Interviewer: The target is the serine/threonine-protein kinase RsbW from Saccharopolyspora: MTEGAAASPEESTVVEIRIAARPGQLPVLRAVVGDLAMRSDFDVDAIADLRLAVEEACASLVQLAQPGSWLSCQLSSDAVQFAMTAEVESADGAGPRTDTFSWRVLTALADKVSTEVVAVHPGSDHLVRIELIKTRTVGP

The starting nanobody, numbered sequentially along its chain, is: DVQLQESGGGLVQAGGSLRLSCAASGSTSILRDMGWWRQAPGKEREFVARILLSGRTYLADSVKGRFTISIDSAENTLALQMNRLKPEDTAVYYCFAHFFEDYWGQGTQVTVSS

Modelled complex:
């Protein structure tokens, strides 16, 4: 009976990160993703895919962010899945282009990906968000 | 699946206060993009308050200064503190959350009598 992949029931690890919305800050996020996925017993290939997927997603958001603003991320992992929600403030309400090679790479690396532009009320900042999920594969 | 359950509604006199709570079960990642909407009889559902992943909050103009939205991280619940209630605040209040798709609670009735 193989049990090495199971985390404690009902326990999940949630990490919240706010970093400057600049490309030079993305290695910090990539390192956290790697550690979190490792602690949840994702295999080596899945960890590599997750690190790249998160970096591709957040790089797209950074390109849209207002200068001097923040990239806000919530990362979570449990016995079933790894999930990320990431967002930036943007002035023009444009979301990531989804007809690009970069977007195709992102959707190939994660099991579920979505993007949204959130306008909380008229005259407010727009938030551009990417969400992704990678399901953990449990061996035989 | 995410399930949302509201509590704390009821009947209160104008000028009074109520505190609504919303408990989420399922994914823990949605506790940072949640909010409240309300619907009065014969009216369309309208925005009340939202708290985003960043912790930033937004309130409708009609409730600013009277309502406060917060997350109780110890209880993993969303709260709406409603002060100086007016008859026009009478409505069914719905908890809302977003994670890939929208999730709604069943609603809790708030009735403000004059």

Designer: All the structures and binding effects discussed here are computed predictions rather than measurements.

Interviewer: With that nanobody as the template, what does L to E at position 52 do?

Designer: Predicted binding is far weaker. In CDR2, L52 rests against target L127, whereas the glutamate candidate has no reliable pose. A charge probably suits this nonpolar contact poorly.

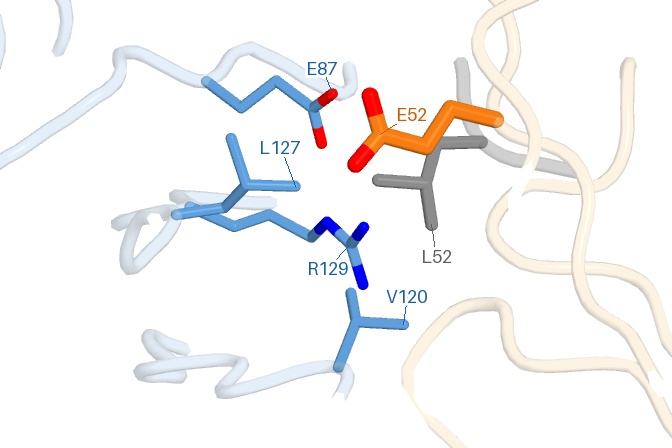
L to E at position 52, overlaid on the template pose, with the old side chain gray, the new orange, and target V120, L127 and R129 blue. Here and below, any dashes link polar atoms that lie close in one sampled model; some don't hold up in repeat predictions, and the text doesn't count them.

Interviewer: What about L to I at position 53 with F to W at position 100?

Designer: Computed binding goes down. The binder's L53 touches target C73, Q74, T85 and E87, while F100 in CDR3 lies across target strand segments K112–S114 and E131–I133. The candidate cannot be placed confidently, and neither mutation can be blamed alone.

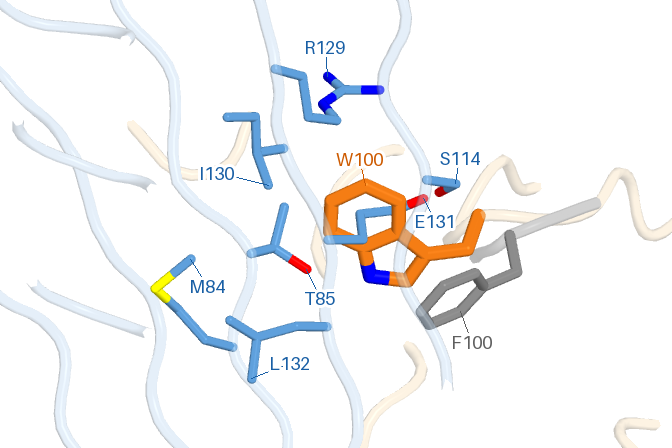
F to W at position 100, overlaid on the template pose near target S114, E131 and L132.

Interviewer: And S to N at position 54?

Designer: Predicted binding is essentially unchanged. Serine only grazes target S72 and E87. Asparagine gains a backbone hydrogen bond to E87, but binder L52 leaves target L127, perhaps offsetting it. The template stays.

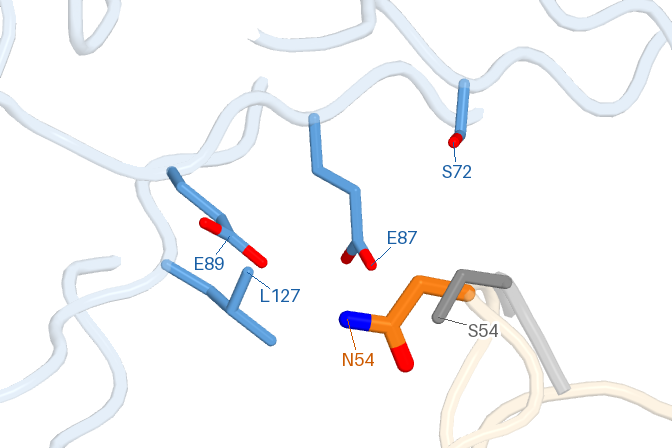
S to N at position 54, with target S72, E87 and L127.

Interviewer: How does F to L at position 99 fare?

Designer: The predicted effect is neutral, so F99 stays. This CDR3 position trades target I133 for R129, and the neighbouring binder F100 moves its backbone hydrogen bond from target E131 to E116.

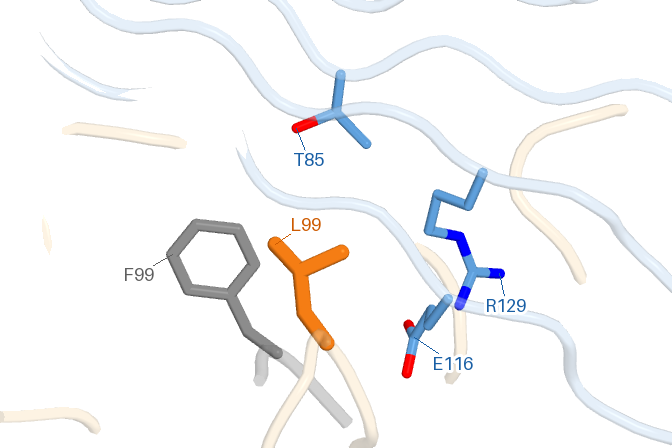
F to L at position 99 near target E116 and R129, with the template overlaid on the new pose.

Interviewer: And H to R at position 98?

Designer: Computed binding holds level, and H98 remains. Its hydrogen bond to target E116 becomes a salt bridge with arginine, but repulsion from nearby target R129 may cancel the benefit.

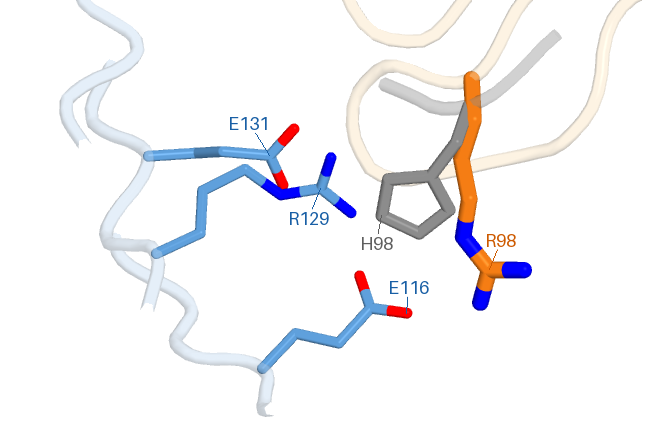
H to R at position 98, with target E116, R129 and E131.

Interviewer: In CDR1, what about S to N at position 29?

Designer: Expected affinity is about the same. Serine has no lasting contact, while asparagine hydrogen-bonds to target S76, possibly just replacing a bond to water. It isn't kept.

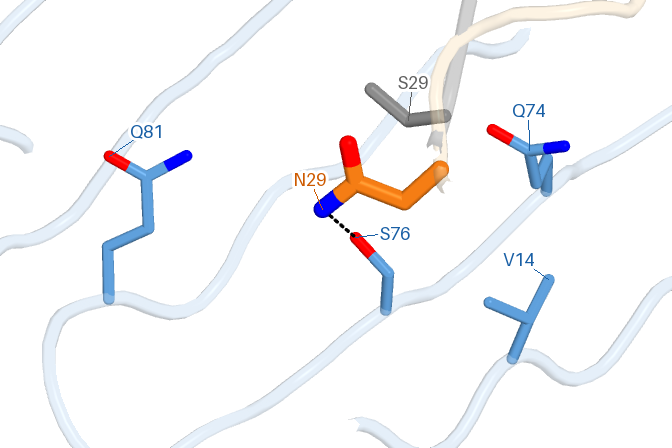
S to N at position 29, with target V14, Q74 and S76.

Interviewer: What comes of D to L at position 33 with Y to N at position 58?

Designer: This candidate is predicted to bind far more weakly, and its placement is uncertain. It removes D33's salt bridge to target R129 and the ring that Y58 sets against target V120 and H121. Either loss could matter.

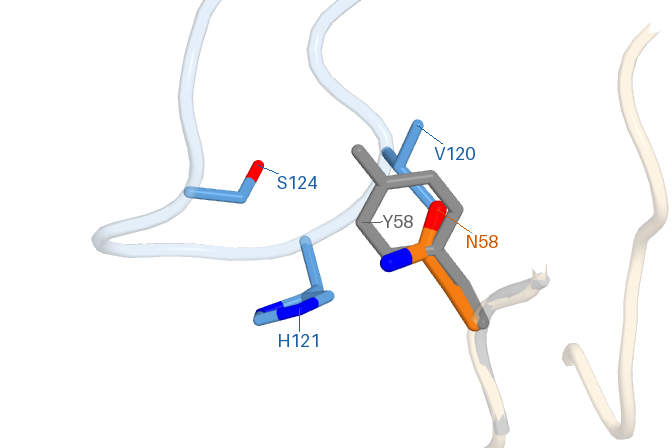
Y to N at position 58, overlaid on the template pose near target V120 and H121.

Interviewer: And S to L at position 29 with I to T at position 30?

Designer: Predicted binding hardly moves, and neither is adopted. Binder position 29 still lacks a steady partner, while position 30 goes from brushing target Q74 to resting on V14.

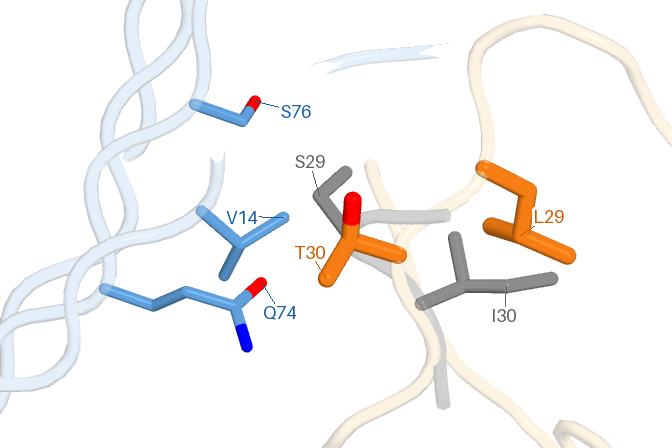
S to L at position 29 and I to T at position 30, with target V14, Q74 and S76.

Interviewer: What does R to H at position 56 do?

Designer: Computed binding is similar, so the template stands. Arginine's salt bridges to target E89 and D125 give way to a hydrogen bond with E89 and packing against V120 and L127. Those bridges therefore seem replaceable.

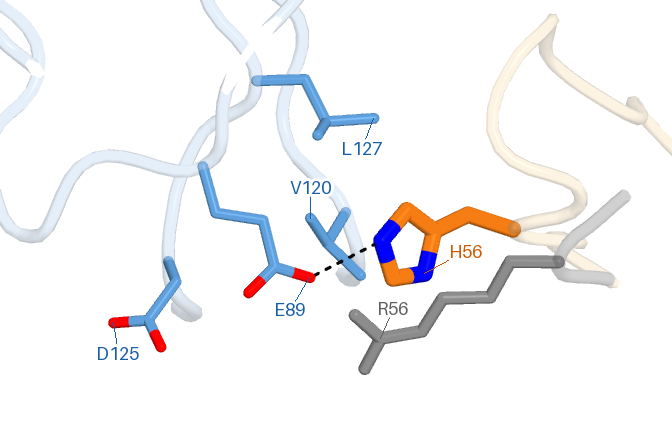
R to H at position 56, with target E89, V120, D125 and L127.

Interviewer: And Y to I at position 58?

Designer: Predicted binding is stronger, and this becomes the template. Isoleucine keeps target V120 but drops H121, while binder F99 gains contact with target E131. A compact aliphatic group may suit the valine, though the contacts don't clearly explain the gain.

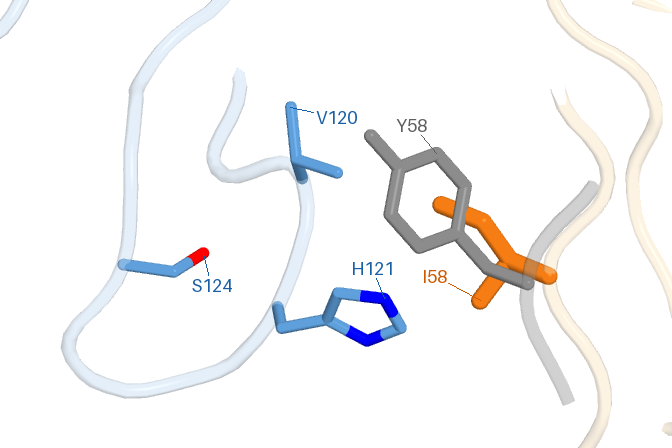
Y to I at position 58, with target V120, H121 and S124.

Interviewer: How about T to D at position 28 with F to M at position 99?

Designer: The pair is expected to reduce affinity. Position 28 loses its faint contact with target S12 and V14, and position 99 leaves target A83, E131 and I133 for R129. The binder shifts, its I30 engaging target V14 and Q74 while its F100 loses target K112 and V113. The mutations' effects can't be separated.

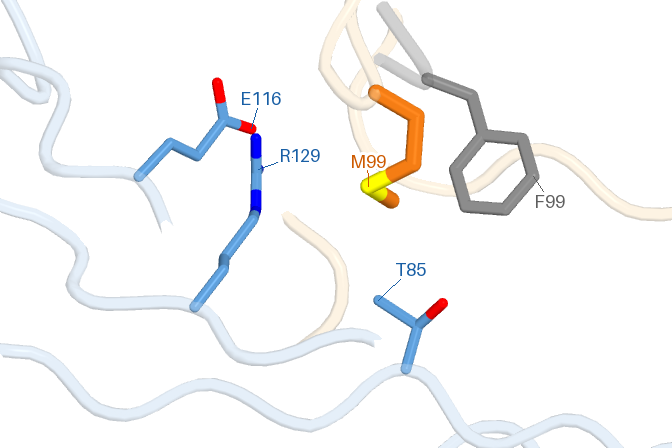
F to M at position 99 near target E116 and R129, with the template overlaid on the new pose.

Interviewer: And L to F at position 52?

Designer: Computed binding goes up sharply, so F52 joins I58 in the template. Where leucine touches target L127, phenylalanine also reaches V118 and R129, probably covering this strand surface more fully. Binder R50 and R56 gain salt bridges to target E116 and D125, respectively.

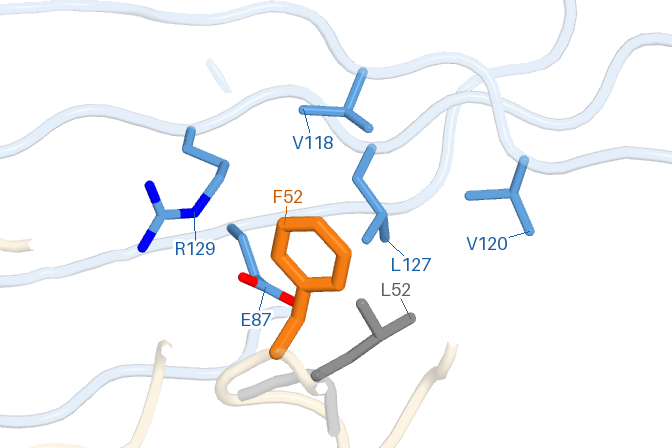
L to F at position 52, with target V118, L127 and R129.

Interviewer: What about F to Q at position 100?

Designer: The predicted effect is strongly negative. Glutamine retains target I133 and makes a backbone hydrogen bond to K112, but loses the ring's other packing and the backbone bond to E131. Binder I58 and F99 lose contacts too. A flexible polar chain apparently cannot replace that broad nonpolar face.

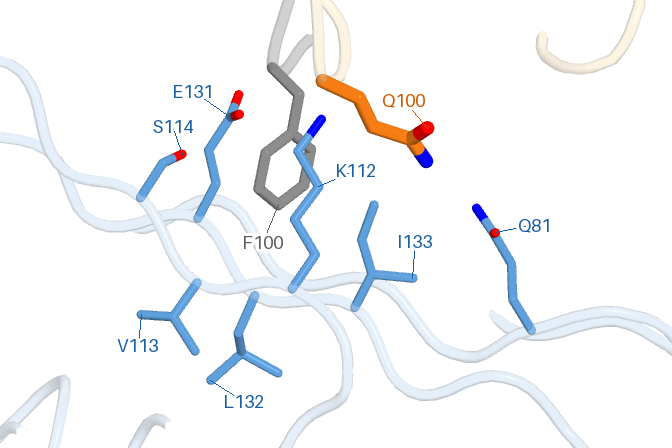
F to Q at position 100, with target K112, E131 and I133.

Interviewer: And S to K at position 27 with R to N at position 32?

Designer: Predicted binding is much weaker. In the template, S27 has no stable partner and R32 forms a salt bridge with target E16. No dependable pose emerges for the candidate, so contacts can't identify the cause.

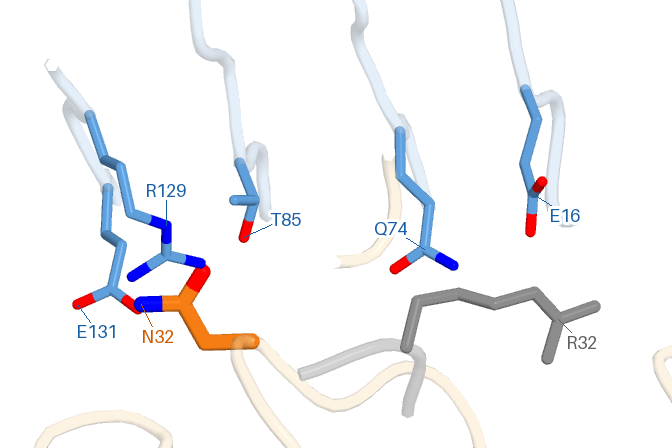
R to N at position 32, overlaid on the template pose near target E16, Q74 and T85.

Interviewer: What about R to N at position 32 with R to F at position 56?

Designer: This candidate is predicted to bind more tightly, and both mutations enter the template. N32 exchanges the bridge to target E16 for hydrogen bonds and packing with Q74 and T85, polar partners suited to an amide. F56 leans on target E89, giving up arginine's salt bridges and its contacts with V120 and L127. Neither earns the credit alone, but N32 is tolerated here, which casts suspicion on the previous candidate's K27.

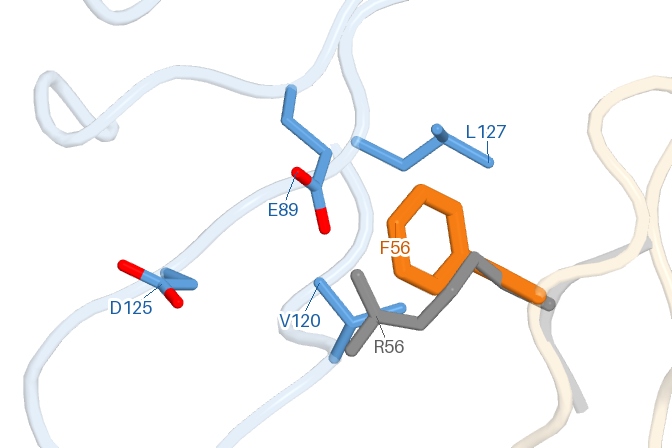
R to F at position 56, with target E89, V120, D125 and L127.

Interviewer: And F to K at position 100?

Designer: Computed binding goes down steeply. The binder moves, and lysine finds a salt bridge to target D78, a hydrogen bond to Q81 and contact with A83 and I133. These apparently can't make up for the ring's lost packing across the strands.

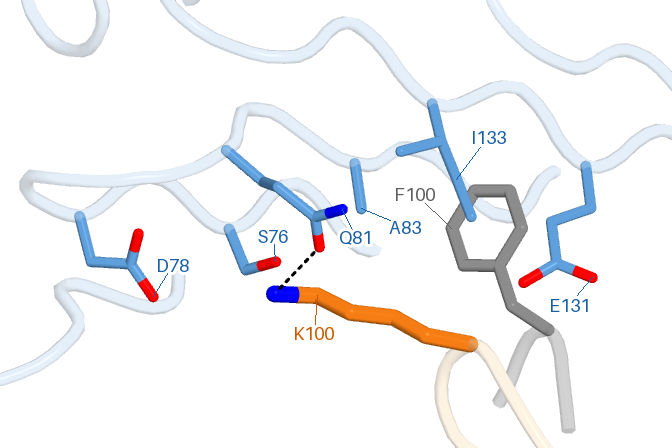
F to K at position 100 near target D78, Q81 and I133, with the template overlaid on the new pose.

Interviewer: Which design comes out best?

Designer: The one carrying N32, F52, F56 and I58. It has a confidently modelled interface and is predicted to bind far more tightly than the start: DVQLQESGGGLVQAGGSLRLSCAASGSTSILNDMGWWRQAPGKEREFVARIFLSGFTILADSVKGRFTISIDSAENTLALQMNRLKPEDTAVYYCFAHFFEDYWGQGTQVTVSS

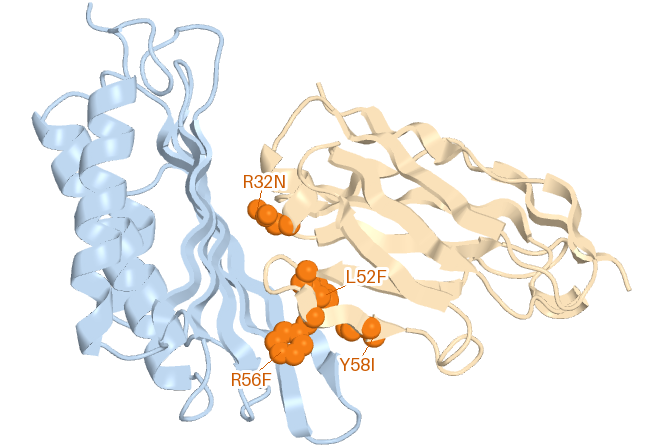
The final complex, with the target pale blue, the binder pale orange and the side chains that differ from the start as orange spheres.

Interviewer: What does this target want from a binder?

Designer: The predictions favor nonpolar side chains laid against its strands, above all phenylalanine at binder position 52, over target V118 and L127, and at 100, across target K112–S114 and E131–I133. They also favor isoleucine at 58 against target V120 and, as a pair, an amide at 32 beside target Q74 and T85 with an aromatic ring at 56.

Around these, the modelled binder keeps hydrophobic L53 and F99, small polar S54 bonded to target E87, and complementary charges, with D33 facing target R129 and R50 facing target E116. Their individual importance is less certain.

The predictions argue against glutamate at binder position 52 and against polar or charged replacements at 100. New hydrogen bonds or salt bridges at 29, 54 or 98 bring no clear predicted gain, so preserving and extending the packing comes first.